# Designing a minibinder for proteasome assembly chaperone 4-like

The target was proteasome assembly chaperone 4-like from Thoracicalcarea.

Target sequence: MVEPAEPRLGTHSFNCRHQSSIVHCQVLRLADSFFLWLADSPSFQQLAVGMPRGPEAVSSLLLNQGVRGQSDQLASRLARRTGKQVFVSCNVNLEDAALRQALEARVVEELKECPDKF

Starting binder and first template: DTEEQIREAFKKNPDYAEEISESAEEFIEFYEEDIKDLSDEESKFIKELLEGLYEAFKLIEEVYEELYG

Predicted structure:
Amino acid sequence: MVEPAEPRLGTHSFNCRHQSSIVHCQVLRLADSFFLWLADSPSFQQLAVGMPRGPEAVSSLLLNQGVRGQSDQLASRLARRTGKQVFVSCNVNLEDAALRQALEARVVEELKECPDKF
Amino acid sequence: DTEEQIREAFKKNPDYAEEISESAEEFIEFYEEDIKDLSDEESKFIKELLEGLYEAFKLIEEVYEELYG
């Protein structure tokens, strides 16, 4: 019997440094989707899903415990960019537009550098 | 209430509910078969993430079955 192609895996890790803070980023690749977790500490307070819809995407918050992470907005953008279903858990306050733009740019950079990890 | 938030999310995107459930089932199966009995060699950070995601997807599946089972 051939085992599934996906052996036990750790997550793909990278960081986004913005000003004096560091956001930790973790990716888990699934068969036809990926999960992206963003936080500055071990925290899991928000989860969204983004789904491609032709050249567009739709998204929905699945869990929200009060953090202003904008996980649904990021999930929508990543789903549109990748053509894949994307789960995002962003546990960092993204009301600061500069942080939000820096974090998204860092994720997109990693997507381009390591596409087989997403 | 977390279950109610998930229920509302499925109602908002009913056309994609099955695909969401399929992704949740994939991770749950992977976690239960390959991850949950891992040694403590994994960093506490990664272990807590995987446990948190597992609990979230389990709840998502429970709500999916409630609505569509």

All structures and binding changes here were computed, not observed experimentally.

## Design 1: A9R and S23N

Binder A9 grazed target S60, L61 and L62, while S23 hydrogen-bonded to target Q85 and packed against F87. With both changes present, predicted binding appeared diminished. No reliable pose emerged. Either larger side chain may have crowded the interface.

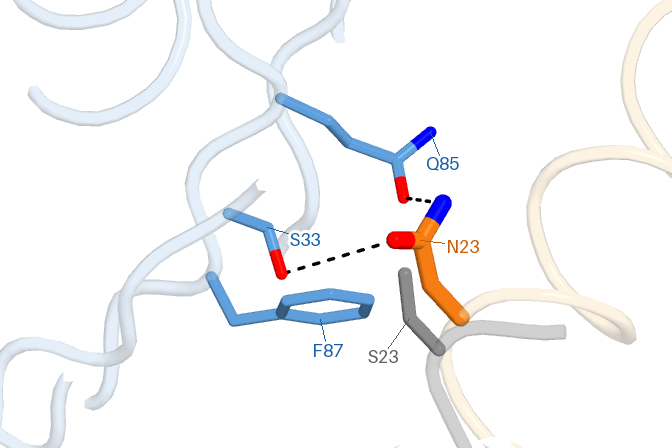
S23N near target S33, Q85 and F87, with the old side chain gray, the new one orange and target residues blue. Here and below, any dashes link polar atoms that lie close in one sampled model; the discussion ignores those that don't recur across predictions.

## Design 2: L53V

Binder L53 rested against target F35 and F44. L53V had essentially no effect on predicted binding and was not kept. Valine still reached both rings, suggesting that a smaller hydrophobic residue sufficed, although binder F45 lost target S41 and L49 lost F35.

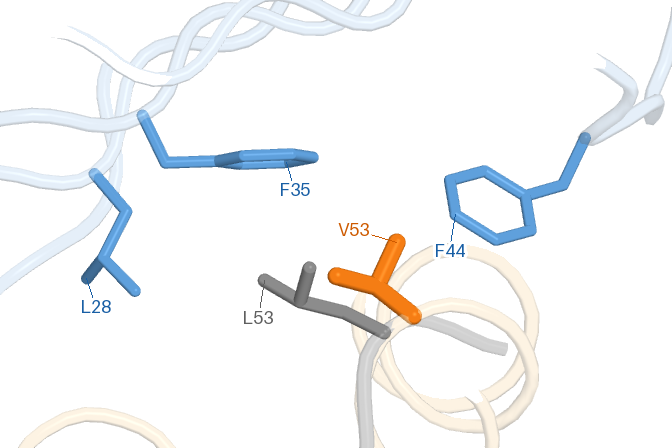
L53V with target L28, F35 and F44.

## Design 3: G52S

Looked next at G52S, where the binder's third helix skimmed target F44. The predicted call was little change, so the template stayed. Serine packed against F44 and binder S23 gained a hydrogen bond to target S33, neither bringing a clear benefit.

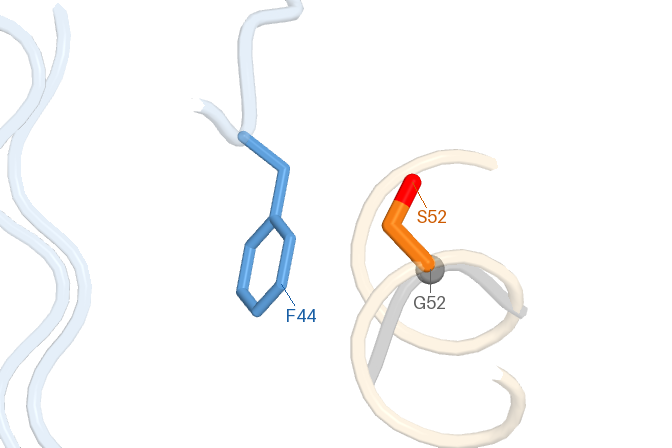
G52S beside target F44.

## Design 4: I6F and A9I

In the binder's first helix, I6 brushed target L62, and A9 lay lightly against S60 through L62. Following I6F and A9I, the modelled complex showed impaired binding. Its pose was uncertain. As in design 1, a bulkier residue occupied position 9, hinting at limited room, but it was never changed alone.

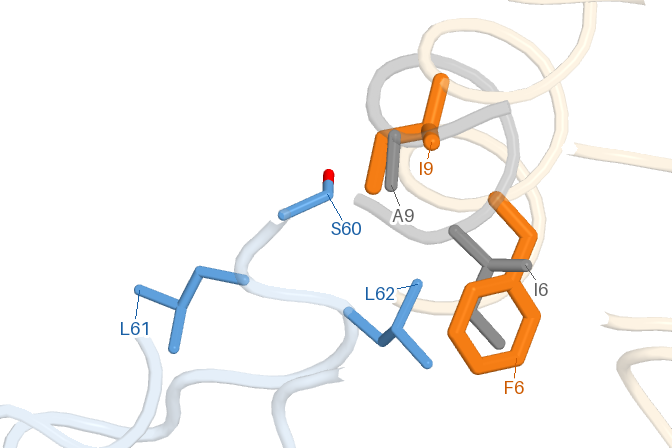
I6F and A9I with target S60, L61 and L62.

## Design 5: I6W

Binder I6, in slight contact with target L62, became tryptophan. Under I6W, predicted affinity went down. The binder could not be placed reliably. Together with design 4, this suggested that a light contact did not mean space for an aromatic ring.

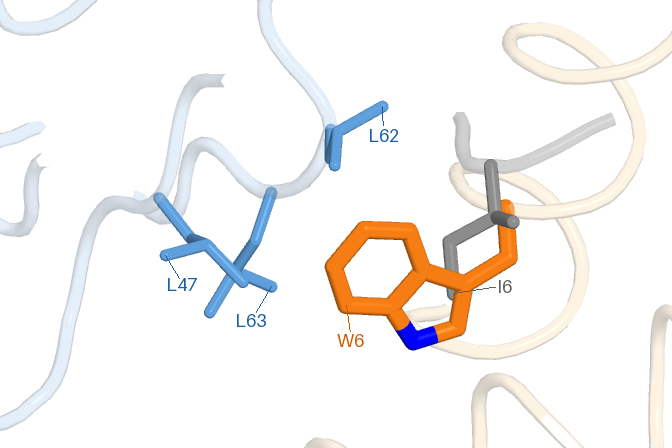
I6W with target L47, L62 and L63.

## Design 6: F45N and G52E

Binder F45 packed against target H24, W37, S41 and P42, while G52 just reached F44. In the presence of F45N and G52E, modelled binding appeared diminished. No dependable pose was found. Losing the ring was a plausible cause, but so was placing a charge beside F44.

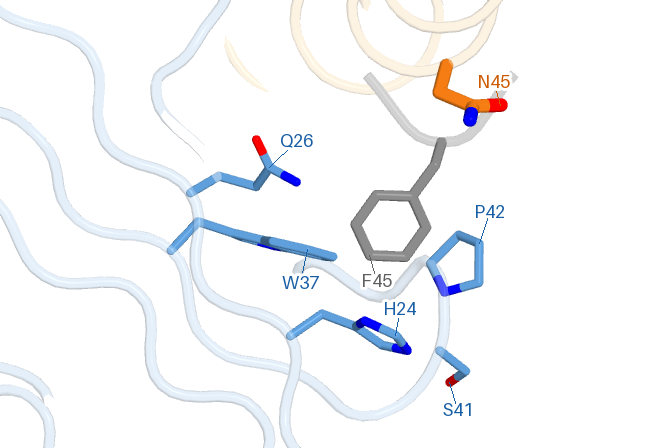
F45N laid onto the template's pose, with target H24, Q26, W37, S41 and P42.

## Design 7: Y16N and F45Y

Binder Y16 packed against target M51 and V58 and hydrogen-bonded to R53; F45 sat against H24, W37, S41 and P42. Y16N with F45Y greatly weakened predicted binding. The pose was unresolved. Asparagine probably could not replace tyrosine's broad packing surface, though this pair alone could not assign the loss.

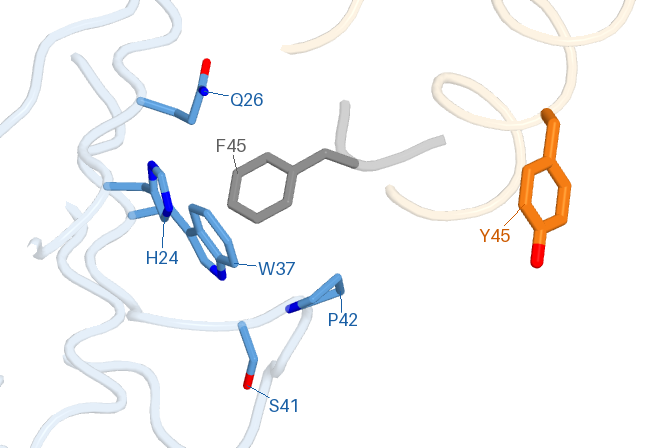
F45Y laid onto the template's pose, with target H24, Q26, W37, S41 and P42.

## Design 8: K12R

Looked at K12R, where the binder's lysine grazed target S59 and S60. The predicted call was about the same binding, and the template stood. Arginine kept the positive charge but held no lasting contact, suggesting a peripheral position.

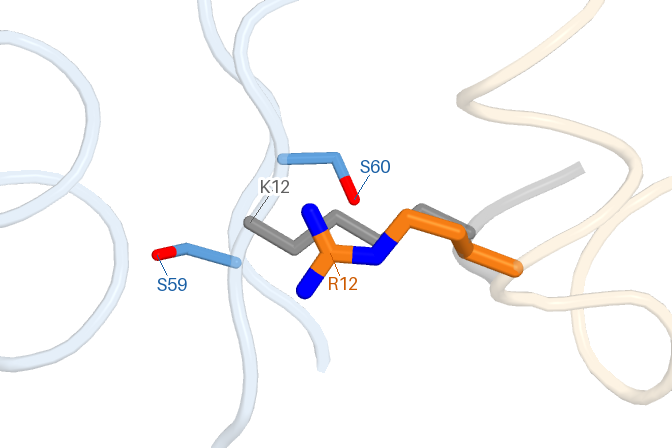
K12R near target S59 and S60.

## Design 9: N13F and E48M

Binder loop residue N13 hydrogen-bonded to target S60, and E48 brushed P42. Following N13F and E48M, the modelled complex showed severely impaired binding. No trustworthy pose remained. Phenylalanine could not make asparagine's side-chain hydrogen bond, a possible cause that could not be separated from E48M.

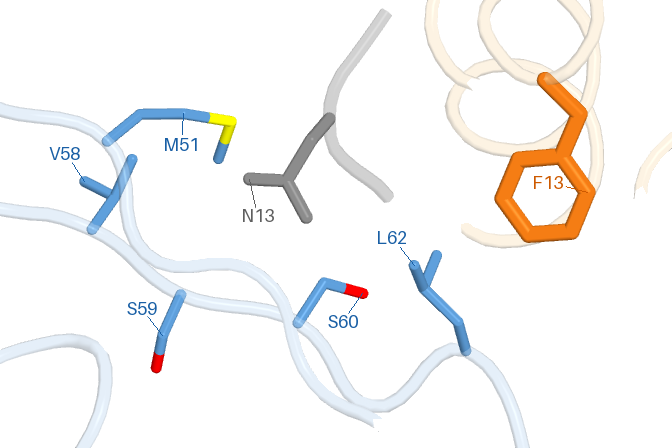
N13F laid onto the template's pose, with target M51, V58, S59, S60 and L62.

## Design 10: I20V and F45Y

Binder I20 lay against target V49 and M51, and F45 against H24, W37, S41 and P42. Under I20V and F45Y, predicted affinity held roughly steady; neither was kept. Valine retained V49 and traded M51 for F87, while tyrosine preserved the ring's contacts. That tolerance pointed toward Y16N as the likelier problem in design 7.

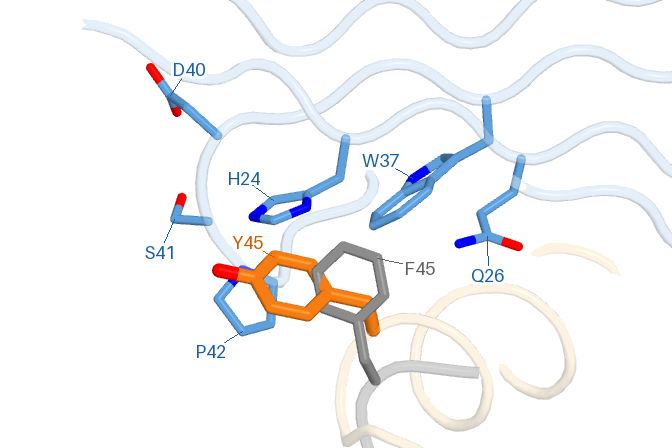
F45Y with target H24, Q26, W37, D40, S41 and P42.

## Design 11: D37E

Binder D37, in a loop, had no persistent contact with the target. In the presence of D37E, predicted binding appeared enhanced, and this design became the template. Glutamate made no persistent contact either, so the contacts did not explain the gain.

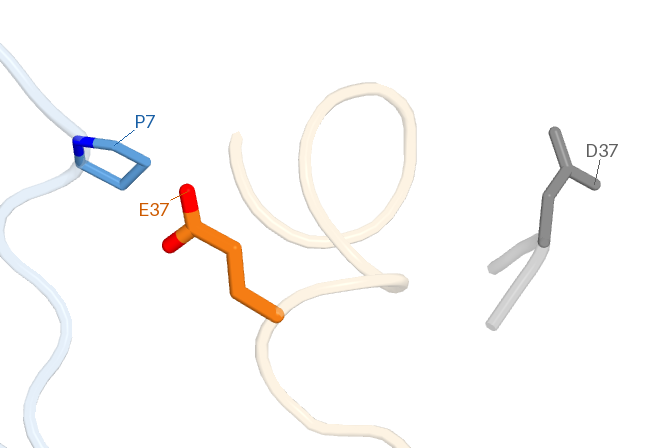
D37E near target P7, with the old binder laid onto the new pose.

## Design 12: E8K and E19S

Binder E8 had no stable target contact, while E19, in the second helix, packed against target Q85. E8K with E19S greatly improved predicted binding, and both joined D37E in the template.

S19 hydrogen-bonded to Q85 through both side chain and backbone, perhaps because a short polar residue allowed a closer approach. K8 made no stable contact, although both changes made the binder less negative. Binder Q5 also gained packing against target L61 and L62, while A56 lost F44. Neither change could be credited alone.

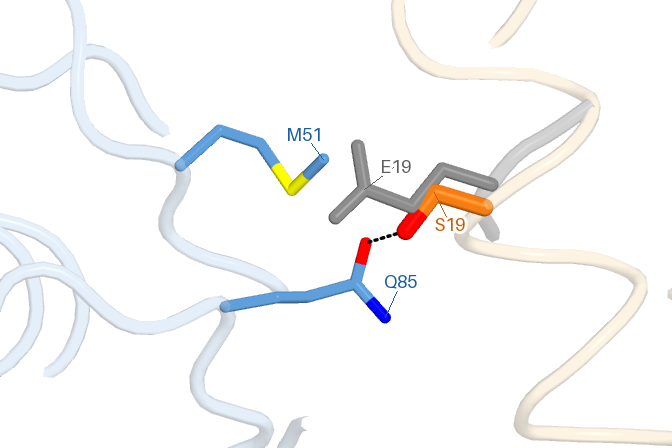
E19S with target M51 and Q85.

## Design 13: G52Q

Looked at G52Q, again replacing the binder glycine that skimmed target F44. The predicted call was no real difference, leaving the template in place. Q52, L49 and A56 now packed against F44, but binder I35 lost target L9, and E48 lost P42 and S43. These shifts may have offset each other.

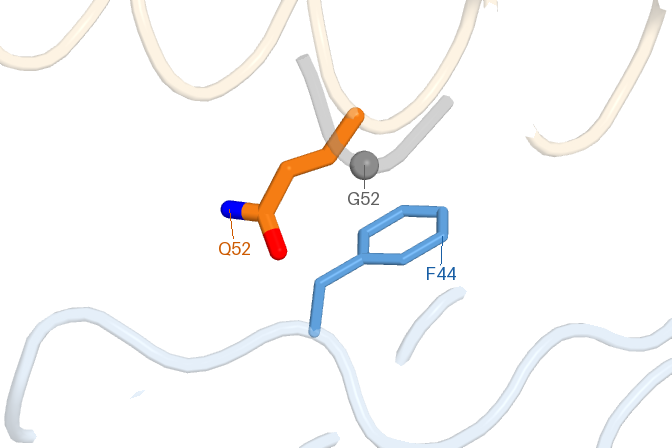
G52Q beside target F44.

## Design 14: L53K

In the current template, binder L53 packed against target F35, F44 and L47. Following L53K, the modelled complex showed greatly impaired binding. Lysine hydrogen-bonded to target Q26 and lay against F35, W37 and F44, while binder I46 lost Q26. The new bond probably could not repay burying a charge among aromatic rings, where uncharged valine had been tolerated.

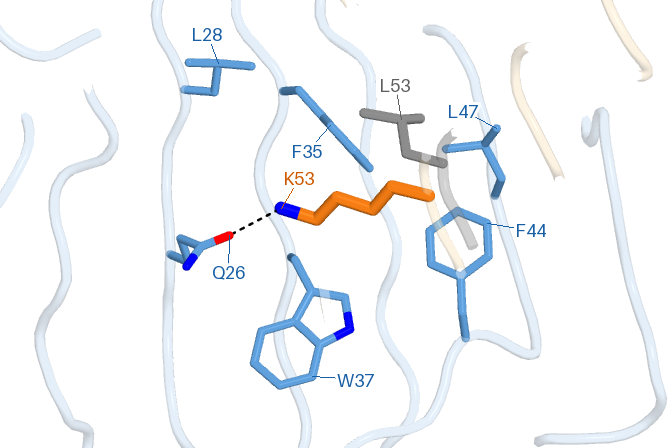
L53K with target Q26, L28, F35, W37, F44 and L47.

## Design 15: G52Q and L53K

Binder G52 lightly touched target F44, and L53 rested against F35, F44 and L47. Under G52Q and L53K, predicted affinity went down sharply. Q52 packed against F44, and K53 again bonded to Q26. Given designs 13 and 14, lysine was the likely cause, and glutamine offered no rescue.

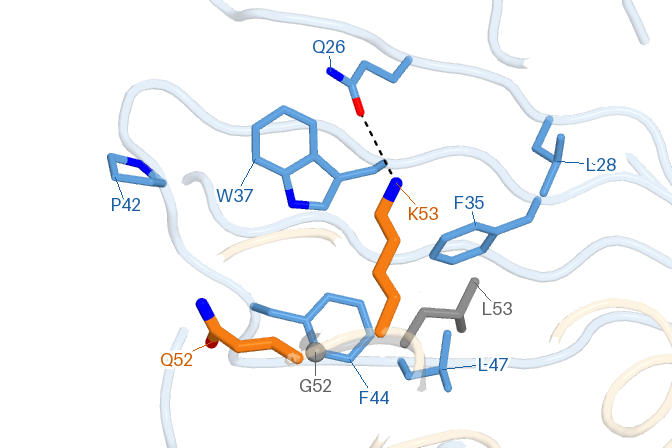
G52Q and L53K with target Q26, L28, F35, W37, P42, F44 and L47.

## Design 16: S21G

Binder S21, in the second helix, had no lasting target contact. In the presence of S21G, predicted binding appeared greatly diminished. Glycine made no lasting contact either, but binder Y16 lost its hydrogen bond to the target P52 backbone, I20 lost F87, and F45 lost H24, while L49 and A56 gained F44. Glycine's flexibility may have loosened the helix carrying Y16 and I20.

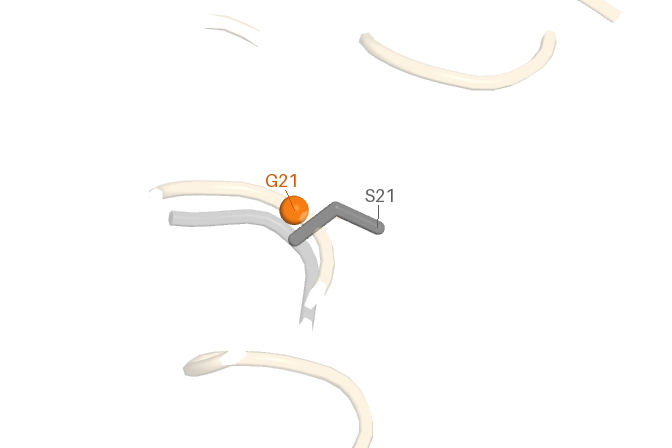
S21G, with no target residue close enough to draw.

## What this target wants from a binder

Design 12 was the best overall, carrying E8K, E19S and D37E, with far better predicted binding than the start and a confidently modelled interface.

Final binder: DTEEQIRKAFKKNPDYAESISESAEEFIEFYEEDIKELSDEESKFIKELLEGLYEAFKLIEEVYEELYG

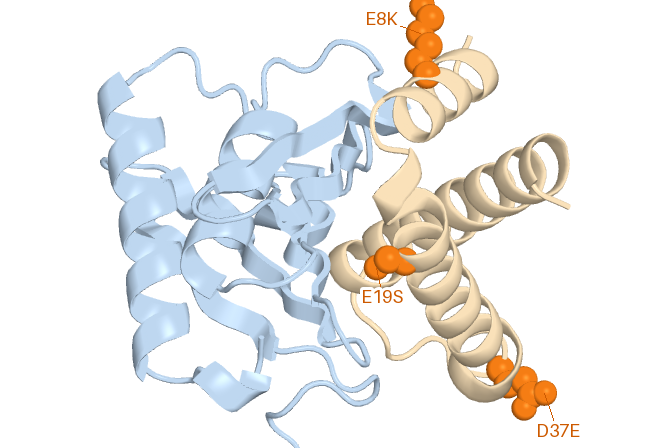
The final complex, with the target pale blue, the binder pale orange and side chains that differ from the start as orange spheres.

The predictions favored hydrophobic packing against the target's strands, bordered by hydrogen bonds. On the binder's third helix, that meant an aromatic ring at 45 against target W37 and P42, and an uncharged hydrophobic residue at 53 against F35 and F44. Binder L49, F57 and I60 extended this surface but were never varied.

On the second helix, the predictions favored keeping Y16 against target M51, a hydrophobic residue at 20 against V49, and small polar residues at 19 and 23 for Q85. Binder N13 supplied a hydrogen bond to target S60. These preferences came from paired changes and were less certain. The best design also carried K8 and E37, whose roles the contacts did not explain.

The predictions disfavored lysine at binder position 53, glycine at 21, and large rings at 6, with more tentative evidence against bulk at 9. Extra packing from position 52 brought no clear predicted gain.